# Designing a nanobody against an Hpt domain-containing protein

The target is an Hpt domain-containing protein from Eubacteriales; the sequence shown may be one domain of it.

Target sequence: MKFRDLLNEIILEPEVTLTRLGVPMPSIKRYILRFPADPSYAQLKTAIGSREPGAIYHAAHNFKGLCLNLGFTPLAAHCQQLCVYAKKKDLEACNHTFNSVQISYYKIITSIETYMQTASD

The binder is a nanobody, numbered sequentially along the chain shown.

Starting nanobody sequence: QVQLQESGGGLVQAGGSLRLSCAASGRTSTIDAMGWFRQAPGKEREFVAAIIPLIGVTKYVDSVKGRFTISRDNSKNTVYLEMNSLKPEDTAVYYCGALDTPRFRLIELGGADYWGQGTQVTVSS

Folding the sequences together gives this model.
């Protein structure tokens, strides 16, 4: 599996992301391959479990920023919706939206880690 | 906070089949993945298979590929290990594990965050 194939799989509009970041492909590769180790998802999961709306908002907002920078646009949209529900203190809606965050996140993570184990480049 | 109950172990002839079950209860909302591990006498516990139940993606150790199948029933918070074409070297105590990470790479290296008590599988020649 080539790295470009991974990008096309996990990023909705890869050329937009590449242009926005404006850095060489090896730097993009480093950013993408580091994403699974970033603590933001685990911090959001902890905040969800705390049932503290302020903590959920802060963690979702932070994770949204990372996802936007990497072009994970559907995942970022779920994080934004989570920010909205956290501001309303609607913990049930936060929990439901977090399932959507998890599904999108798991697909990205498994694709990246499959690439790392099968990469030809 | 998470409790795991295994069942389905036993004695079988080489070439036979067994199905293990693991039911999770308690605070399962923090769990990203579930898996099976095994420990043979005199050996370290080793990874066998894992699943991310929410999306159904699986991973296996090479020695069981094509013979073992992990699956889930999300309505029961239960995962299964269907073991076919069993060999004497599959003899071990099989442990269910629940994991606070969806990263199979870490699961393969680091094991689980919560453990069941184990179920004995013995494959006679």

Every structure and outcome below is computed, not measured: the changes in binding reflect how a structure prediction model scores its own interface for each variant.

## Thr30Leu, Asp32Gly, Leu54Val and Asp100Ser

The first design changes four nanobody residues: Thr30Leu and Asp32Gly in CDR1, Leu54Val in CDR2 and Asp100Ser in CDR3. Together they are predicted to be severely damaging, so the starting nanobody remains the template.

In the template, Asp32 hydrogen-bonds to target Tyr41 and Tyr106 and forms a salt bridge with target Lys45. Leu54 lies against target Gln102, Ile103 and Tyr106, while the backbones of Thr30 and Asp100 each hydrogen-bond to Lys45. The variant has no reliably predicted placement, so its new contacts cannot be read. Glycine has no side chain to replace the charge of Asp32, which may contribute, but four simultaneous changes leave the blame unassigned.

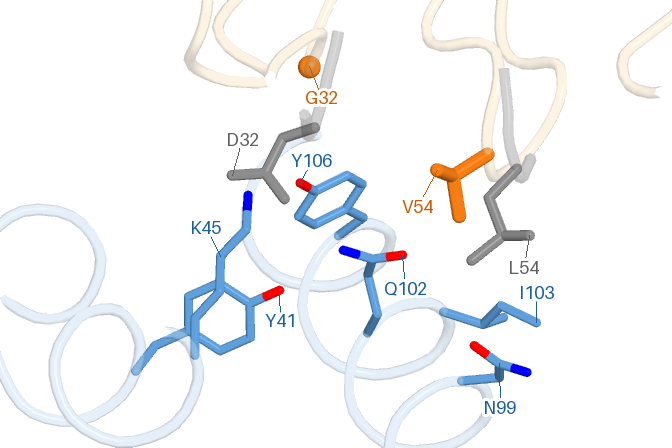
Close-up of Leu54Val and Asp32Gly with target residues Tyr41, Lys45, Gln102, Ile103 and Tyr106; old side chains are gray, new ones orange and target residues blue. In every panel, a dashed line is a polar contact in that particular model; the text follows the consensus of the predictions, so the two can differ.

## Leu54Ile, Ile55Met, Lys59His and Arg103Tyr

The next design combines three CDR2 substitutions, Leu54Ile, Ile55Met and Lys59His, with Arg103Tyr in CDR3. It is strongly disfavored by the calculation, and the template is unchanged.

Ile55 contacts target Ile103, Tyr106 and Lys107 in the template, and Lys59 hydrogen-bonds to target Gln117. Arg103 sits beside target Pro36 and Glu113, forming a salt bridge with Glu113. Tyrosine cannot supply arginine's positive charge, a plausible weakness opposite an acidic residue. Leu54Ile and Ile55Met are milder changes between hydrophobic side chains, yet the combined result cannot show whether either is harmless. Again, the variant's pose is too uncertain to interpret.

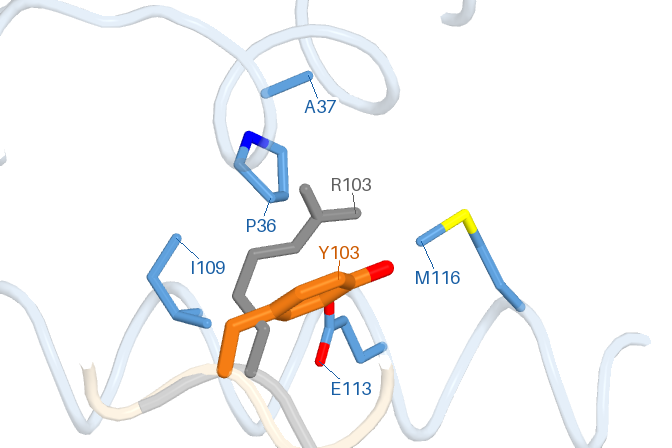
Close-up of Arg103Tyr, laid onto the earlier design's pose, with target residues Pro36, Ala37, Ile109, Glu113 and Met116.

## Asp32Ser, Ile55Val, Pro102Glu and Arg105Tyr

This design carries Asp32Ser in CDR1, Ile55Val in CDR2, and Pro102Glu and Arg105Tyr in CDR3. By the score it is far inferior to the template, which stays in place.

Pro102 rests against target Tyr106, whereas Arg105 makes only marginal contact with target Glu113 and Met116. Serine at position 32 remains polar but loses aspartate's negative charge, so it cannot keep the salt bridge to target Lys45. That is one possible reason for the decline. Pro102Glu also introduces a charge at a nonpolar contact, and the data do not separate the two effects.

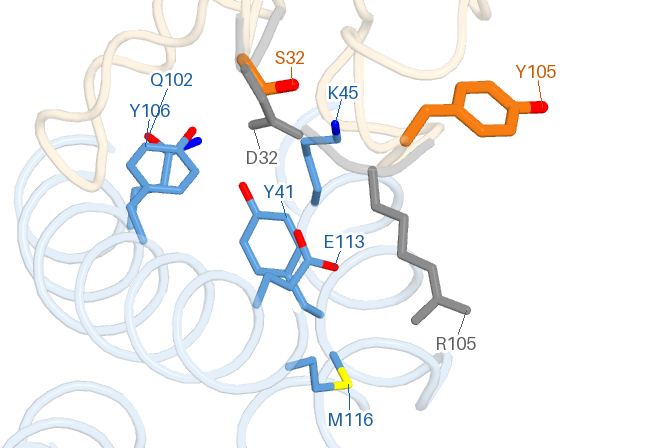
Close-up of Asp32Ser and Arg105Tyr, laid onto the earlier design's pose, with target residues Tyr41, Lys45, Gln102, Tyr106, Glu113 and Met116.

## Asp32Met

Here a single CDR1 substitution, Asp32Met, tests position 32 alone. It is predicted to bind much more weakly, and the template keeps its aspartate.

This result can be assigned to one residue. Asp32 combines hydrogen bonds to target Tyr41 and Tyr106 with a salt bridge to target Lys45, and it also touches all three side chains. Methionine is uncharged and hydrophobic. It could still fill space, but it cannot replace those polar interactions, which is the likely reason for the loss. No dependable pose is available to show where the methionine would go.

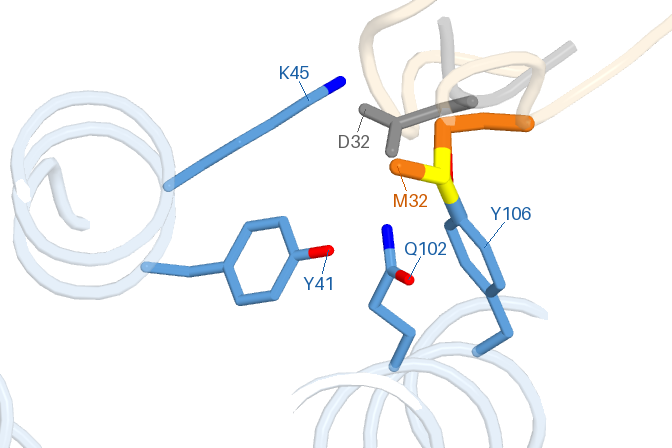
Close-up of Asp32Met with target residues Tyr41, Lys45, Gln102 and Tyr106.

## Arg103Trp

Arg103Trp, in CDR3, is also tested alone. The calculation strongly disfavors it, and Arg103 stays in the template.

In the template, Arg103 pairs contact with target Pro36 and Glu113 with a salt bridge to Glu113. Tryptophan offers a large aromatic surface but no positive charge. The inference is that extra surface does not compensate for losing the charge pair with the target's glutamate. The tryptophan variant lacks a trustworthy placement, so whether its bulk also causes trouble remains open.

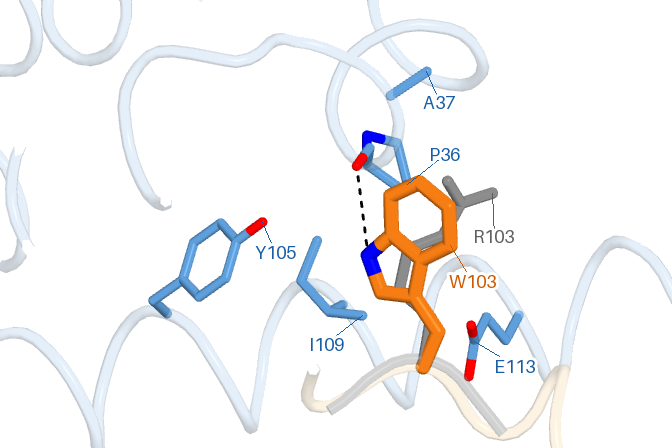
Close-up of Arg103Trp with target residues Pro36, Ala37, Tyr105, Ile109 and Glu113.

## Asp32Thr, Val57Leu, Asp100Leu and Thr101Ser

This design joins Asp32Thr in CDR1, Val57Leu in CDR2, and Asp100Leu and Thr101Ser in CDR3. The set is predicted to be severely damaging, so nothing is carried forward.

Val57 touches target Thr110 in the template, and Thr101 has no steady contact with the target. Asp100 hydrogen-bonds to target Lys45 through its backbone, an interaction that a new side chain does not directly remove. Asp32Thr and Asp100Leu together take two negative charges from the region near Lys45, which may explain part of the loss. The individual contributions remain unknown.

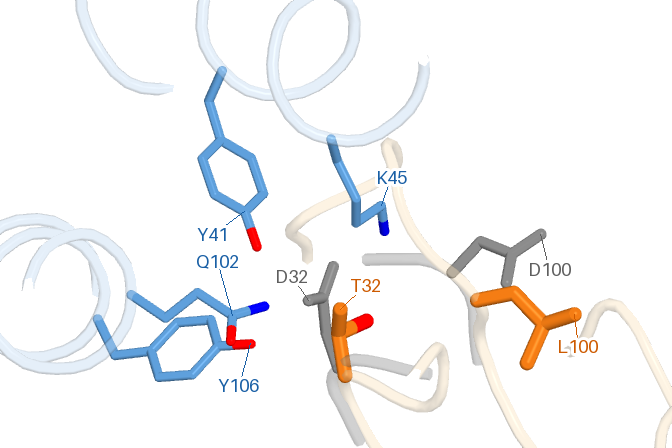
Close-up of Asp32Thr and Asp100Leu, laid onto the earlier design's pose, with target residues Tyr41, Lys45, Gln102 and Tyr106.

## Leu54Lys

The substitution Leu54Lys places a charged residue in CDR2. It is favored by the calculation, a plain improvement, and Lys54 enters the template.

Leu54 contacts target Gln102, Ile103 and Tyr106 through a purely hydrophobic side chain. Lys54 gives up the Ile103 contact, keeps those with Gln102 and Tyr106, and gains hydrogen bonds to target Asn99 and Gln102. A long, polar-tipped side chain appears to suit this mixed surface: it can lie along the tyrosine and still satisfy polar neighbors. Because this is the only change, the predicted gain belongs to it.

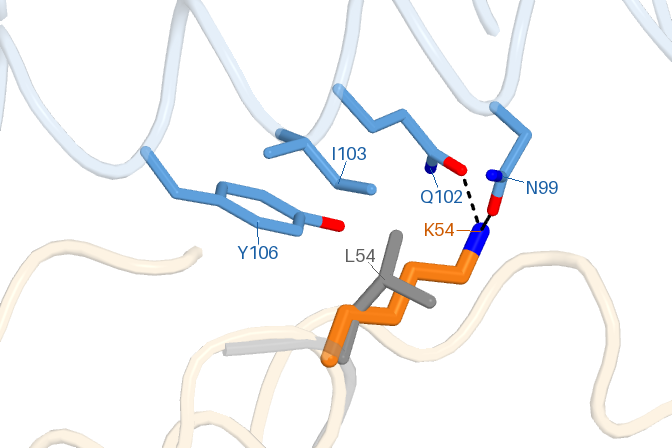
Close-up of Leu54Lys with target residues Asn99, Gln102, Ile103 and Tyr106.

## Arg105Leu

With Lys54 in place, Arg105Leu is tried alone in CDR3. It is predicted to bind much more weakly, and the template retains Arg105.

The local contacts do not foretell this. Arg105 only grazes target Glu113 and Met116, while Leu105 lies more firmly against target Glu113 and Gln117. Elsewhere, nanobody Pro102 gains contact with target Ile109, and nanobody Glu108 gains a hydrogen bond to Gln117. Against these gains, Asp32 loses its contact with target Tyr41, though not necessarily its hydrogen bond, and Lys54 loses its hydrogen bond to Gln102. Those losses may matter, but the contacts do not fully explain so large a drop.

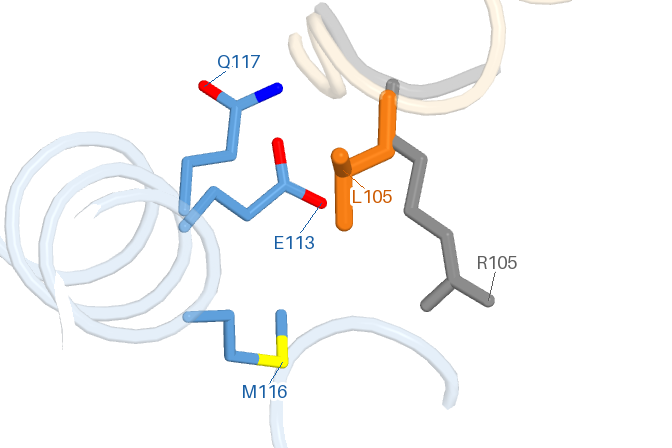
Close-up of Arg105Leu with target residues Glu113, Met116 and Gln117.

## Ser29Ile, Asp32Leu, Pro102Arg and Arg103Gln

Two CDR1 substitutions, Ser29Ile and Asp32Leu, are joined by Pro102Arg and Arg103Gln in CDR3. The design is far inferior by the score, and the template stands.

Ser29 makes only slight contact with target Gln102. The more consequential changes are probably at Asp32 and Arg103, which form salt bridges with target Lys45 and Glu113 respectively. Leucine and glutamine are both uncharged, so neither salt bridge can survive. This is a reasonable inference for the group, not a measure of either substitution alone.

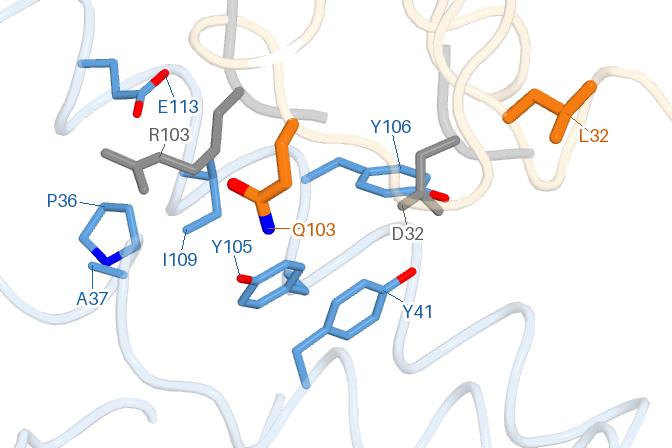
Close-up of Asp32Leu and Arg103Gln, laid onto the earlier design's pose, with target residues Pro36, Tyr41, Tyr106, Ile109 and Glu113.

## Ile55Trp

Ile55Trp enlarges a single CDR2 side chain. It is predicted to be highly damaging, and Ile55 remains.

Ile55 contacts target Ile103, Tyr106 and Lys107. Tryptophan is also largely hydrophobic, so loss of hydrophobicity is an unlikely explanation; its much greater size may be difficult to accommodate. The model does not place this variant reliably, so a clash cannot be confirmed.

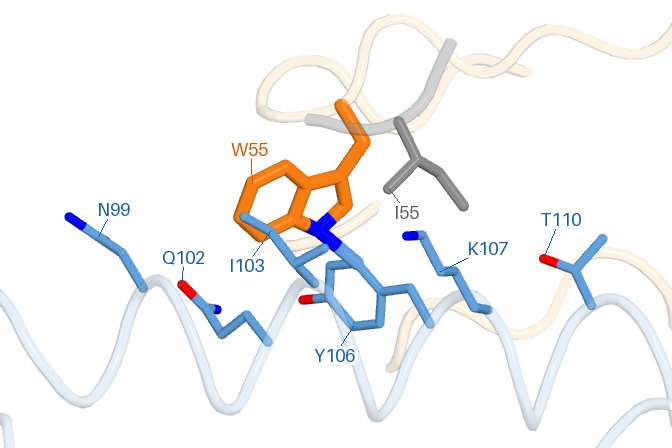
Close-up of Ile55Trp with target residues Asn99, Gln102, Ile103, Tyr106, Lys107 and Thr110.

## Val57Ser

Val57Ser makes a CDR2 side chain smaller and more polar. It is tolerated, scoring about the same as the template, which keeps Val57.

Val57 contacts target Thr110; Ser57 makes only a faint contact with the same residue. The near-equal outcome suggests that this contact contributes little to predicted binding.

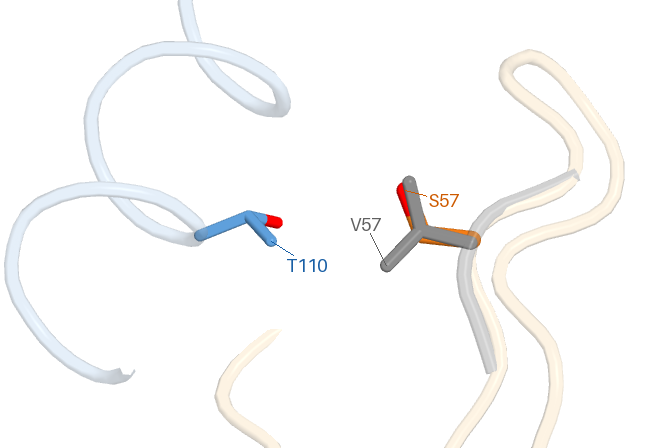
Close-up of Val57Ser with target residue Thr110.

## Pro102Ser

The substitution Pro102Ser tests a CDR3 position by itself. It is strongly disfavored by the calculation, and Pro102 is retained.

Pro102 lies against target Tyr106. Serine is smaller and more polar, so it probably offers a poorer nonpolar surface to the tyrosine. Proline also restricts the backbone more than serine does, but the prediction does not show whether that matters here.

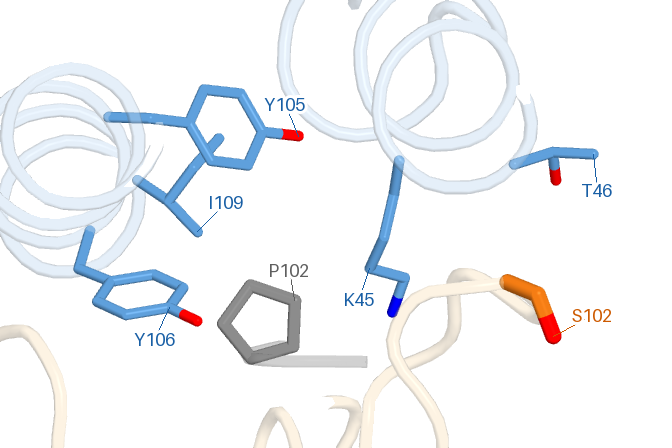
Close-up of Pro102Ser, laid onto the earlier design's pose, with target residues Lys45, Thr46, Tyr105, Tyr106 and Ile109.

## Ile52Trp

Ile52Trp places a large aromatic residue in CDR2. It is predicted to bind much more weakly, leaving the template unchanged.

Ile52 also contacts target Tyr106. An aromatic partner for a tyrosine can look attractive on paper, but tryptophan is considerably larger than isoleucine, and the site may lack room for it. Without a dependable pose, that remains an inference.

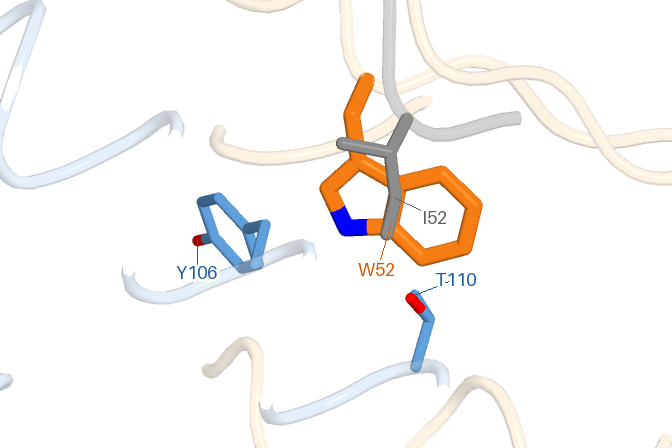
Close-up of Ile52Trp with target residues Tyr106 and Thr110.

## Ser29Gly, Asp32Arg, Ile52Leu and Ile55Pro

This design combines Ser29Gly and Asp32Arg in CDR1 with Ile52Leu and Ile55Pro in CDR2. It is predicted to be severely damaging, and the template is kept.

Asp32Arg reverses the charge facing target Lys45, replacing attraction with likely repulsion. Ile52Leu is a conservative change, whereas Ile55Pro alters both side-chain shape and backbone freedom. The charge reversal is a credible contributor, but the combination does not isolate it.

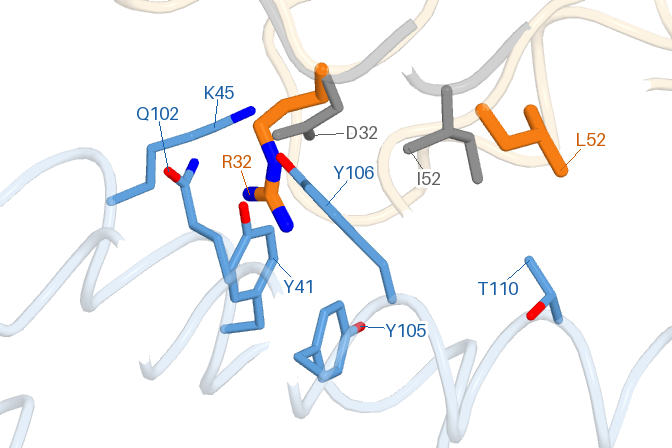
Close-up of Asp32Arg and Ile52Leu, laid onto the earlier design's pose, with target residues Tyr41, Lys45, Gln102, Tyr105, Tyr106 and Thr110.

## Thr30Leu, Val57Ser, Arg105Leu and Glu108Gln

Four substitutions are made together: Thr30Leu in CDR1, Val57Ser in CDR2, and Arg105Leu and Glu108Gln in CDR3. The set is predicted to be advantageous, a plain improvement, and all four enter the template.

Leu30 keeps the backbone hydrogen bond to target Lys45 and adds side-chain contact with target Lys45 and Phe98. Leu105 gains firmer contact with target Glu113, while residues 57 and 108 touch the target only lightly. Asp100 also gains a salt bridge with Lys45. The added hydrophobic contact at Leu30 may help, but credit belongs to the set. Notably, Arg105Leu is harmful alone in the previous background, so its effect appears to depend on its companions.

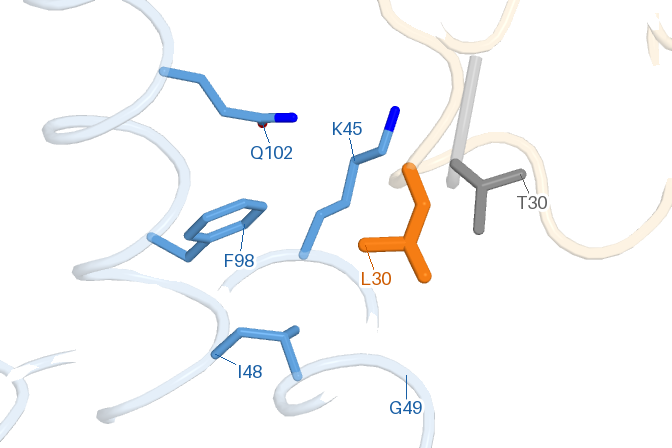
Close-up of Thr30Leu with target residues Lys45, Ile48, Gly49, Phe98 and Gln102.

## Ser29Arg, Leu30Ile, Arg103Lys and Leu105Tyr

Starting from that updated template, this design introduces Ser29Arg and Leu30Ile in CDR1, and Arg103Lys and Leu105Tyr in CDR3. It is strongly disfavored by the calculation, so the template does not change.

Arg103Lys preserves positive charge near target Glu113, and Leu30Ile preserves hydrophobicity near target Lys45 and Phe98. Neither similarity rescues the combination. Leu105Tyr adds bulk beside Glu113, and Ser29Arg adds a charge near target Gln102. The contacts do not reveal which change is responsible.

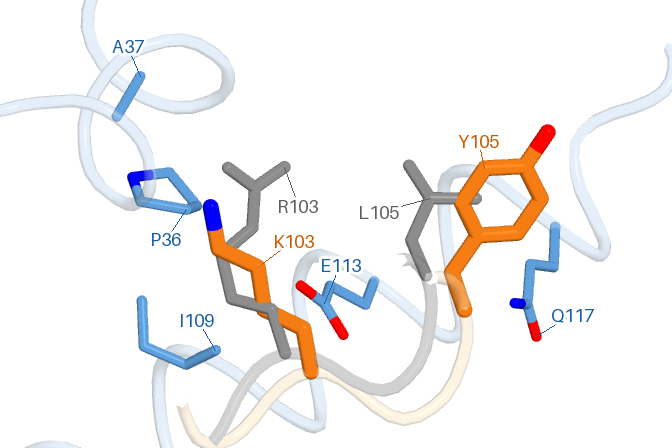
Close-up of Arg103Lys and Leu105Tyr with target residues Pro36, Ala37, Ile109, Glu113 and Gln117.

## The best design and what this target wants

The best design overall carries Thr30Leu, Leu54Lys, Val57Ser, Arg105Leu and Glu108Gln, and is predicted to bind more tightly than the starting nanobody.

Final nanobody sequence: QVQLQESGGGLVQAGGSLRLSCAASGRTSLIDAMGWFRQAPGKEREFVAAIIPKIGSTKYVDSVKGRFTISRDNSKNTVYLEMNSLKPEDTAVYYCGALDTPRFLLIQLGGADYWGQGTQVTVSS

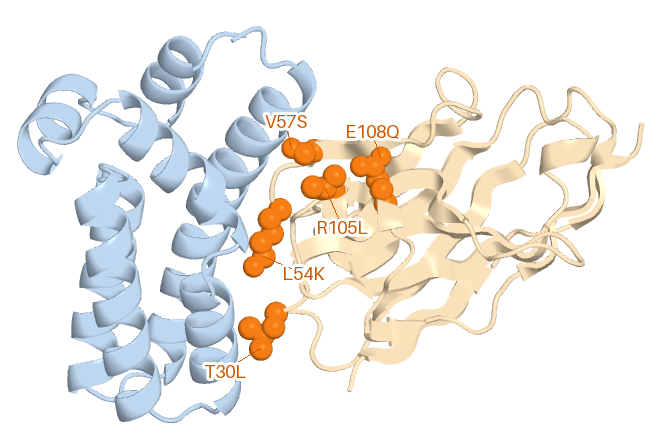
The whole final complex, with the target pale blue, the nanobody pale orange and the side chains that differ from the start shown as orange spheres.

The predictions favor a binder that matches charge at both ends of a helical surface and fits closely around target Tyr106 between them. At position 32, they favor aspartate facing target Lys45, Tyr41 and Tyr106. Every replacement tried there accompanies a large loss, and Asp32Met shows it alone. At position 103, arginine suits target Glu113; tryptophan fails alone, while the lysine result is confounded by other changes.

Around Tyr106, the predictions favor isoleucine at positions 52 and 55 and proline at 102. Tryptophan at either isoleucine position, or serine at 102, is damaging by itself. Position 54 instead favors lysine, which reaches target Asn99 and Gln102 while retaining contact with Tyr106.

Other positions call for more caution. Serine at 57 is tolerated alone. Leucine at 30 and 105 belongs to the successful combination, but leucine at 105 is harmful without those companions, and leucine at 30 is never tested alone. The backbone hydrogen bonds from residues 30 and 100 to Lys45, and from Phe104 to Glu113, also favor preserving the loop shapes that present them.

The main things to avoid are losing the charges at 32 and 103, forcing bulk into positions 52 and 55, and judging a substitution by its local contacts alone.